Antibody mutations at the interface with a DUF3052 family protein

The target is a DUF3052 family protein from Chloroflexota: MQDNRDVLEKLQFSPNSCVLVVGAPDSYLELLSAKHPDLQVSTTVPEGSSQFDAVQIFVRNRMDVLELSPGAPAVLKKHGILWFSFPRETSGRETDINNKEGWEPLLTAGWASTLHVDLDDLWTCLKFEYRHD

The starting antibody Fv, with heavy (HC) and light (LC) chains each numbered sequentially, is: VH: QVQLVQSGAEVKKPGASVKVSCKASGYTFTNNAIHWVRQAPGQGLEWMGYIFPQDGYTSYHQNFKDRVTMTRDTSISTAYMELSRLRSDDTAVYYCARYSVSLKGMSLSAIWGQGTTVTVSS VL: DIVMSQSPSSLSASVGDRVTITCKSSQSLDDYDGAPIRLAWYQQKPGKSPKLLIYWASNRASGVPDRFSGSGSGTDFTLTISSLQPEDFATYYCQQLIKGYTFGQGTKLEIK

All structures and outcomes here are computed, and none is measured in an assay.

The first step is LC D31F/G34Y. Given this pair, binding is expected to be greatly diminished, so the starting design remains the current lead. LC Phe31 trades a salt bridge with target Arg93 for packing against target Arg60, Pro87, Arg93 and Trp123. LC Tyr34 settles against target Gly23, whose backbone loses its hydrogen bond to LC Tyr32. The rings may crowd the loop, but their effects cannot be separated.

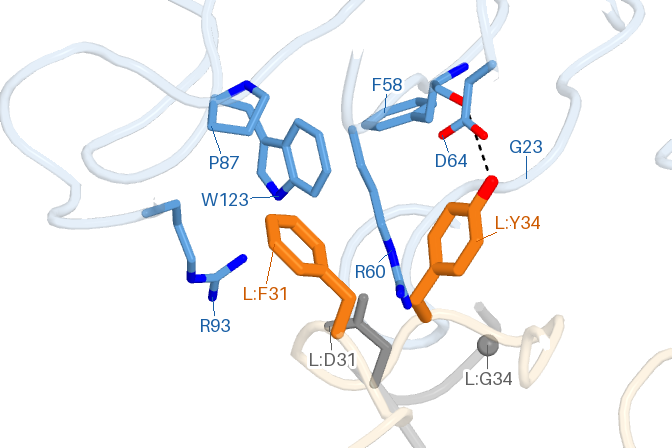
LC D31F/G34Y near target Gly23, Arg60, Arg93 and Trp123, with old side chains gray, new ones orange and target residues blue. Throughout, dashed lines are the polar contacts of just the one model drawn; the text goes by what most predictions agree on, which may be fewer bonds.

The next step, HC F52V/LC D31W, appears inconsequential for predicted binding and is not kept. HC Val52 holds target Leu66 but releases Pro105. LC Trp31 meets the same four target residues as phenylalanine did and adds a backbone hydrogen bond with Arg93. An aromatic side chain can therefore be accommodated at LC 31, at least in this pairing.

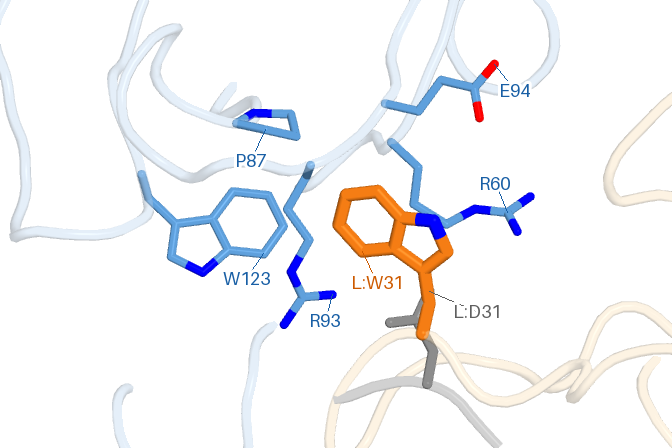
LC D31W among target Arg60, Pro87, Arg93 and Trp123.

Carrying LC D33E, the antibody is predicted to bind much as before, and the lead stands. LC Glu33 retains the backbone hydrogen bond and packing with target Asp26, although the two negative charges now lie close. A bond between main chains plausibly depends little on side-chain length.

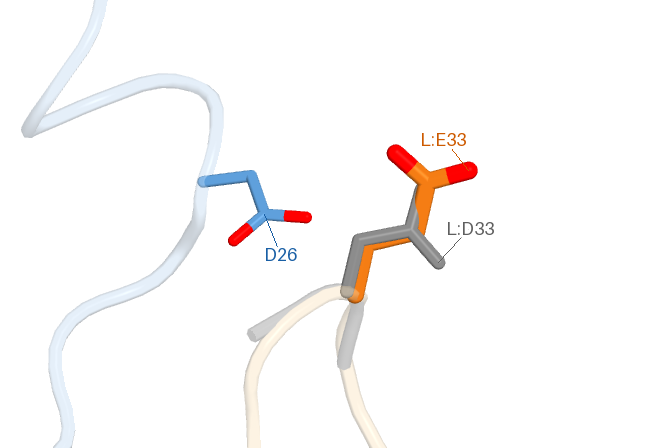
LC D33E beside target Asp26.

In mutant LC D33Y, modelled binding is diminished, so aspartate stays. LC Tyr33 leaves target Asp26 to lie against target Leu122 and Trp123, and the third HC binding loop loses contacts with target Val45 and Val75. The ring's hydrophobic packing apparently does not repay what is given up.

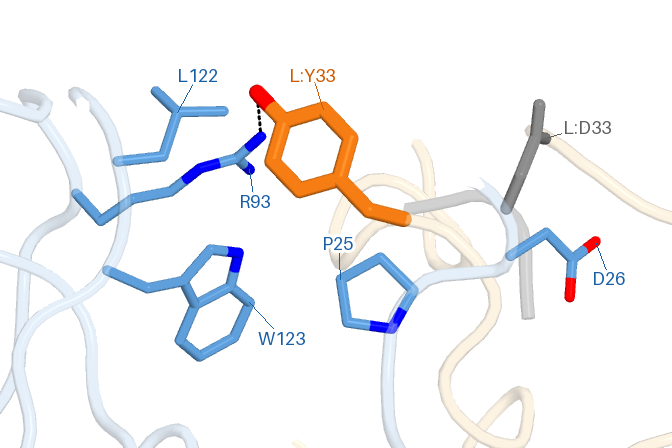
LC D33Y with target Asp26, Leu122 and Trp123.

Summed up in a word, the prediction for HC F52V/LC L97Y is neutral, and neither mutation is retained. HC Val52 again touches only target Leu66, while LC Tyr97, like the leucine before it, merely grazes target Arg60. Valine at HC 52 has now been tolerated twice, suggesting that the phenyl ring is dispensable.

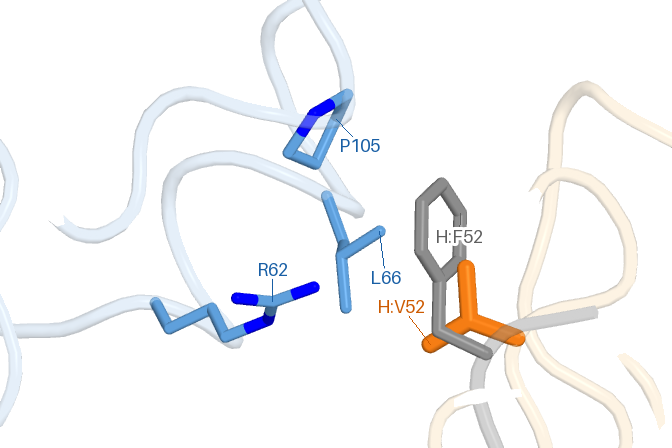
HC F52V near target Arg62, Leu66 and Pro105.

Given LC D33F/G34F, weaker binding is expected, and the pair is set aside. LC Phe33 abandons target Asp26 for Arg93, Leu122 and Trp123, and LC Phe34 reaches target Val59, Arg60 and Trp123. Their neighbor LC Tyr32 loses its hold on target Gly23, Pro25 and Trp123. The new rings seem to displace one that is already well seated.

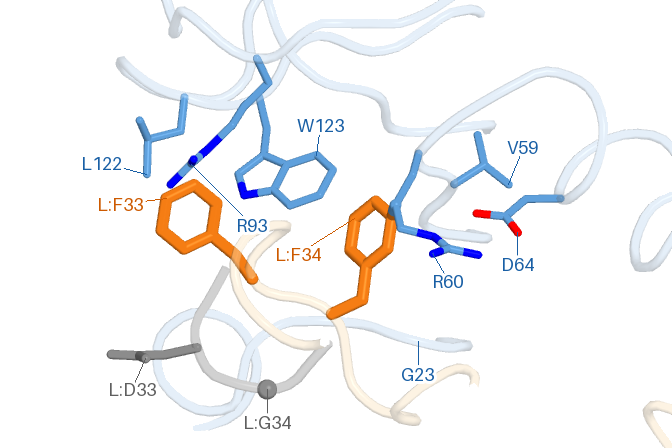
LC D33F/G34F near target Arg60, Arg93, Leu122 and Trp123, with the old binder overlaid on the new pose.

LC D31E appears beneficial to predicted binding, and this variant becomes the current lead. Where aspartate pairs with target Arg93, LC Glu31 lies along target Arg60 and forms a salt bridge with it, while making a backbone hydrogen bond with Arg93. The extra methylene probably lets one residue engage both arginines. LC Lys99 also gains a salt bridge to target Glu94, though unsuccessful variants share that feature.

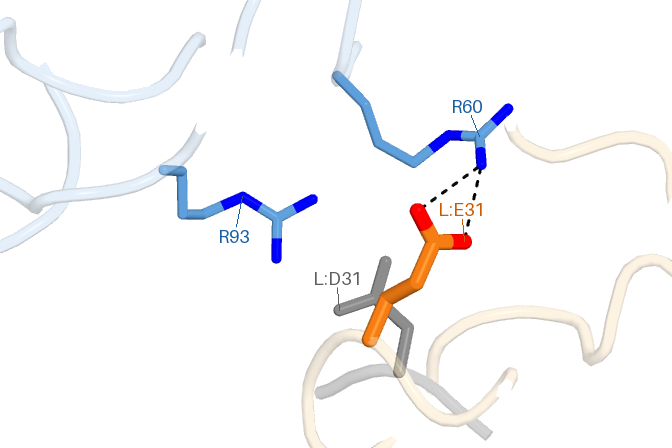
LC D31E with target Arg60 and Arg93.

With HC D55S/K104T added, the antibody is predicted to bind more readily, and both mutations are carried forward. HC Ser55 gives up a salt bridge with target Arg62 and only brushes target Glu104 and Thr108. HC Thr104 rests against target Glu47, whereas lysine scarcely reaches target Val45 and Gly48. New hydrogen bonds form elsewhere, including one from HC Gln54 to the backbone of target Thr108. This step alone cannot assign the gain to either mutation.

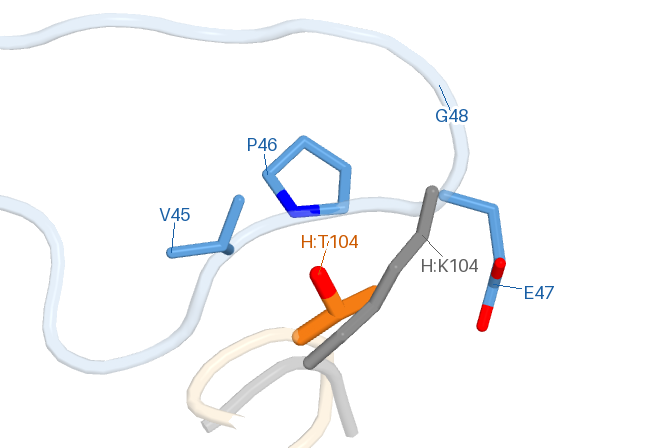
HC K104T beside target Val45, Pro46, Glu47 and Gly48.

In mutant HC Q54V, computed binding is enhanced, giving a new lead. Valine forfeits that hydrogen bond but packs against both target Pro105 and Thr108, a helical patch that seems to suit a compact nonpolar group. Nearby, HC Phe52 shifts from target Pro105 to Arg62 and Met63, and HC Ala33 also meets target Met63.

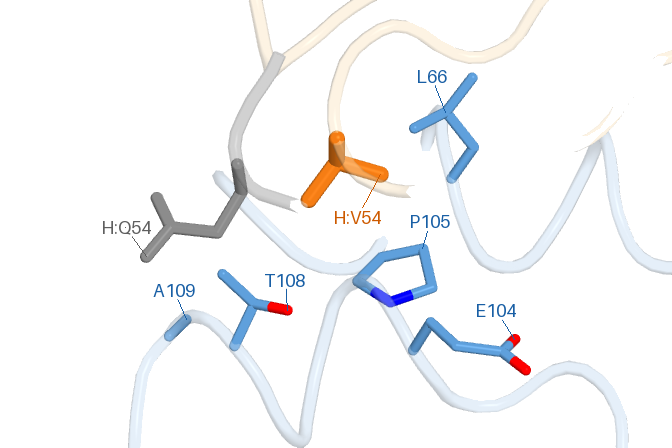
HC Q54V near target Glu104, Pro105 and Thr108.

For HC F52Y, the prediction in brief is far worse, and phenylalanine stays. HC Tyr52 keeps target Leu66 but exchanges Arg62 and Met63 for Pro105. Farther off, HC Leu103 loses target Ile57 and Leu68, and HC Thr104 no longer packs against target Val45. The hydroxyl may make the side chain too long for this site, disturbing how the heavy chain sits.

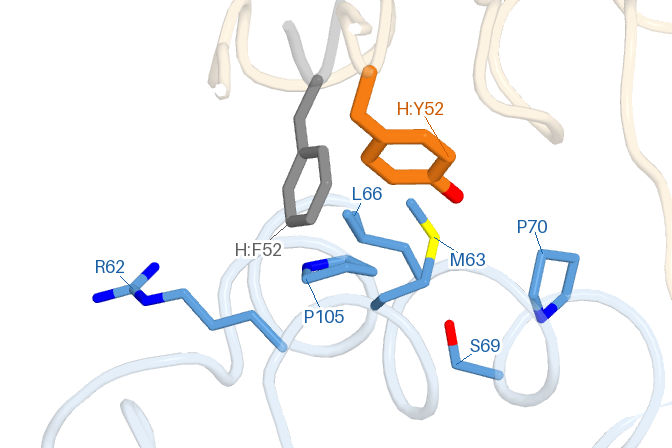
HC F52Y among target Arg62, Met63, Leu66 and Pro105.

Given the reversion HC T104K, binding is expected to be diminished, so threonine is retained. In the current lead, HC Thr104 packs against target Val45 and shares a backbone hydrogen bond with it. Lysine replaces both contacts with a salt bridge to target Glu47, apparently a poor exchange. This suggests that threonine contributes to the earlier gain from HC D55S/K104T.

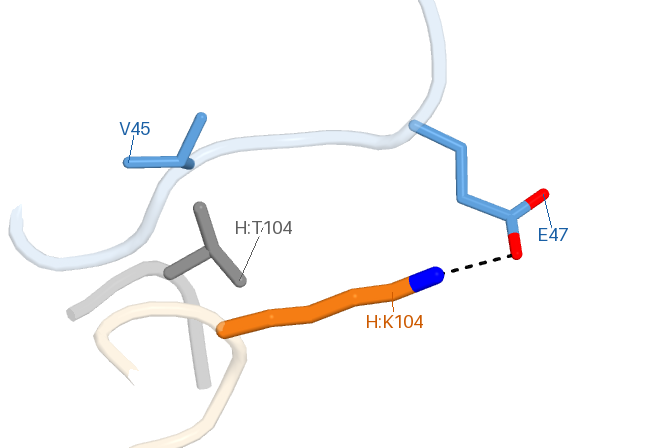
HC T104K with target Val45 and Glu47.

The combination HC T104K/LC D33P appears to leave predicted binding about the same and is not adopted. This time HC Lys104 preserves both contacts with target Val45, which supports the idea that they matter more than the residue making them. LC Pro33 keeps the backbone bond and packing with target Asp26 while removing an opposing negative charge, and may thereby offset a cost of lysine.

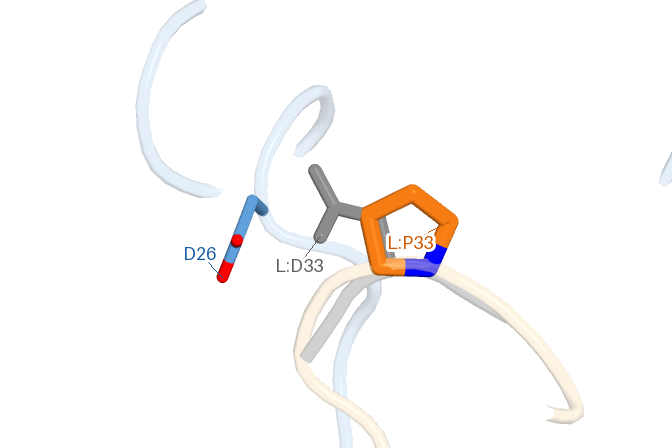
LC D33P beside target Asp26.

Bearing HC A33I, the antibody is predicted to bind much less readily, and the lead is unchanged. Isoleucine touches target Leu66 as well as Met63, but HC Phe52 loses target Arg62 and Met63, and HC Val54 loses target Pro105. The branched side chain probably takes up room that the neighboring loop needs.

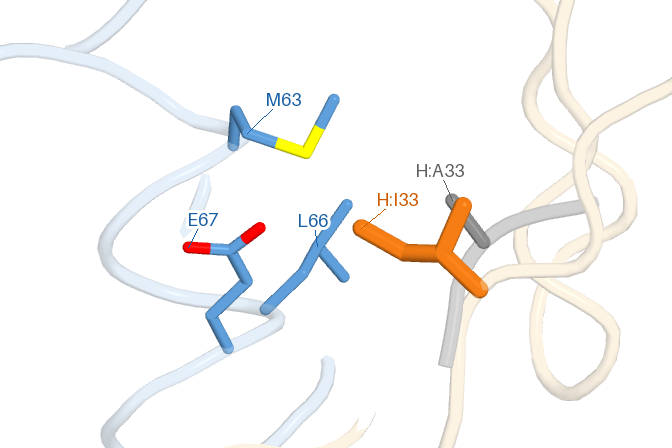
HC A33I near target Met63, Leu66 and Glu67.

In mutant HC Y50K, modelled binding is sharply diminished, so tyrosine remains. Both side chains contact target Met63, so the direct contact does not explain the result. However, HC Asn31, Ala33 and Phe52 lose target Pro70, Met63 and Arg62, respectively. The ring may support this surface in a way that a flexible, charged chain cannot.

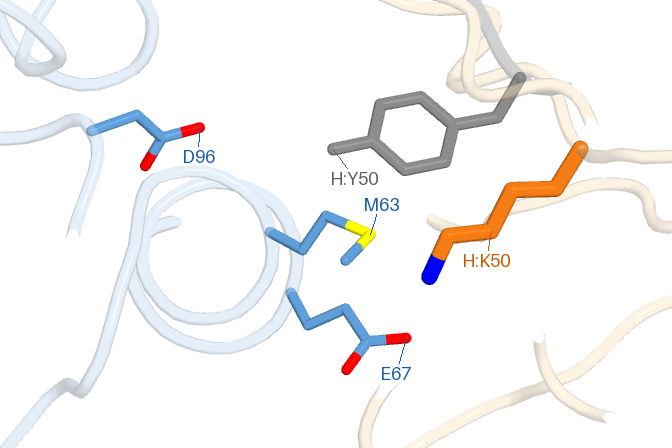
HC Y50K with target Met63, Glu67 and Asp96.

For HC N31M/LC K99L, the one-word prediction is worse, and the pair is dropped. HC Met31 lies against target Pro70 just as asparagine does, whereas LC Leu99 loses the salt bridge to target Glu94 and finds no lasting partner. That loss is a plausible cause, but the mutations are not tested separately, and HC Leu103 also lets go of target Ile57.

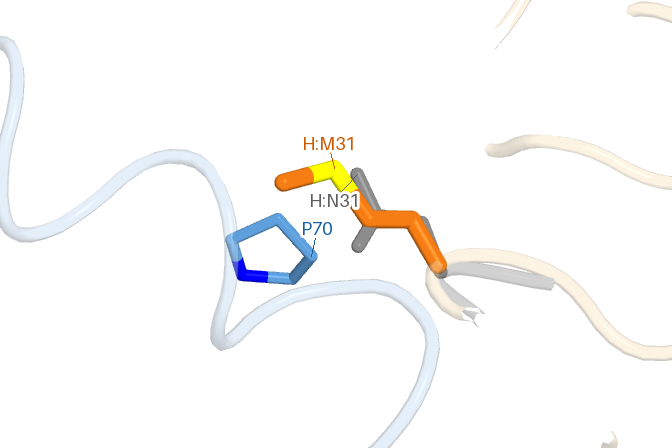
HC N31M beside target Pro70.

Given HC F52D, binding is expected to be essentially unaltered, and the lead keeps phenylalanine. HC Asp52 retains only target Leu66, while HC Val54 gains target Glu104. Because aspartate sheds the contacts with target Arg62 and Met63 at no evident cost, their loss alone cannot explain the tyrosine result. A limit on size better fits all the substitutions at this position.

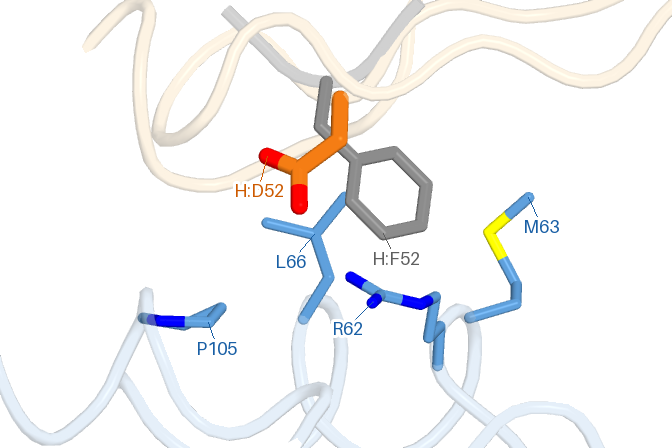
HC F52D among target Arg62, Met63, Leu66 and Pro105.

The best design overall carries LC D31E and HC Q54V/D55S/K104T and is predicted to bind far better than the start: VH: QVQLVQSGAEVKKPGASVKVSCKASGYTFTNNAIHWVRQAPGQGLEWMGYIFPVSGYTSYHQNFKDRVTMTRDTSISTAYMELSRLRSDDTAVYYCARYSVSLTGMSLSAIWGQGTTVTVSS VL: DIVMSQSPSSLSASVGDRVTITCKSSQSLDEYDGAPIRLAWYQQKPGKSPKLLIYWASNRASGVPDRFSGSGSGTDFTLTISSLQPEDFATYYCQQLIKGYTFGQGTKLEIK

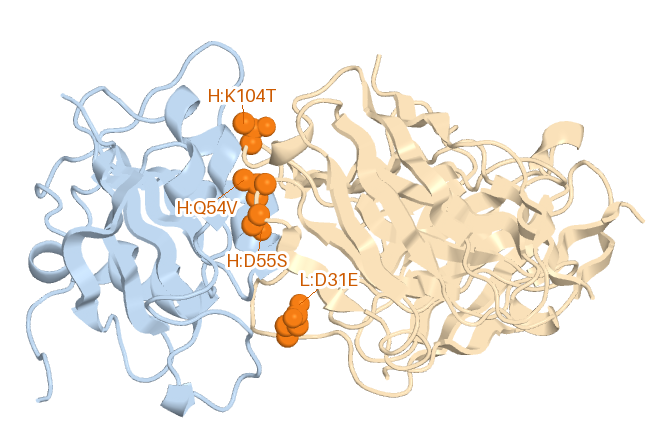
The whole final complex, with the target pale blue, the binder pale orange and side chains that differ from the start as orange spheres.

On the light chain, the predictions favor glutamate at LC 31 to engage target Arg60 and Arg93, LC Tyr32 seated against target Gly23, Pro25 and Trp123, and a residue at LC 33 that preserves the backbone bond to target Asp26. LC Lys99 is probably worth keeping opposite target Glu94. On the heavy chain, they favor a small HC Ala33 and an aromatic HC Tyr50 against target Met63, a compact nonpolar HC Val54 against target Pro105 and Thr108, and HC Thr104 against target Val45, with HC Leu103 packed on target Ile57 and Leu68. HC 52 tolerates side chains smaller than phenylalanine, and HC 55 does not seem to need its charge.

The predictions disfavor variants with aromatic rings at LC 33 or 34, added bulk at HC 33 or 52, or lysine at HC 50. On this target, a new contact seems to be worth little when it unseats the residues around it.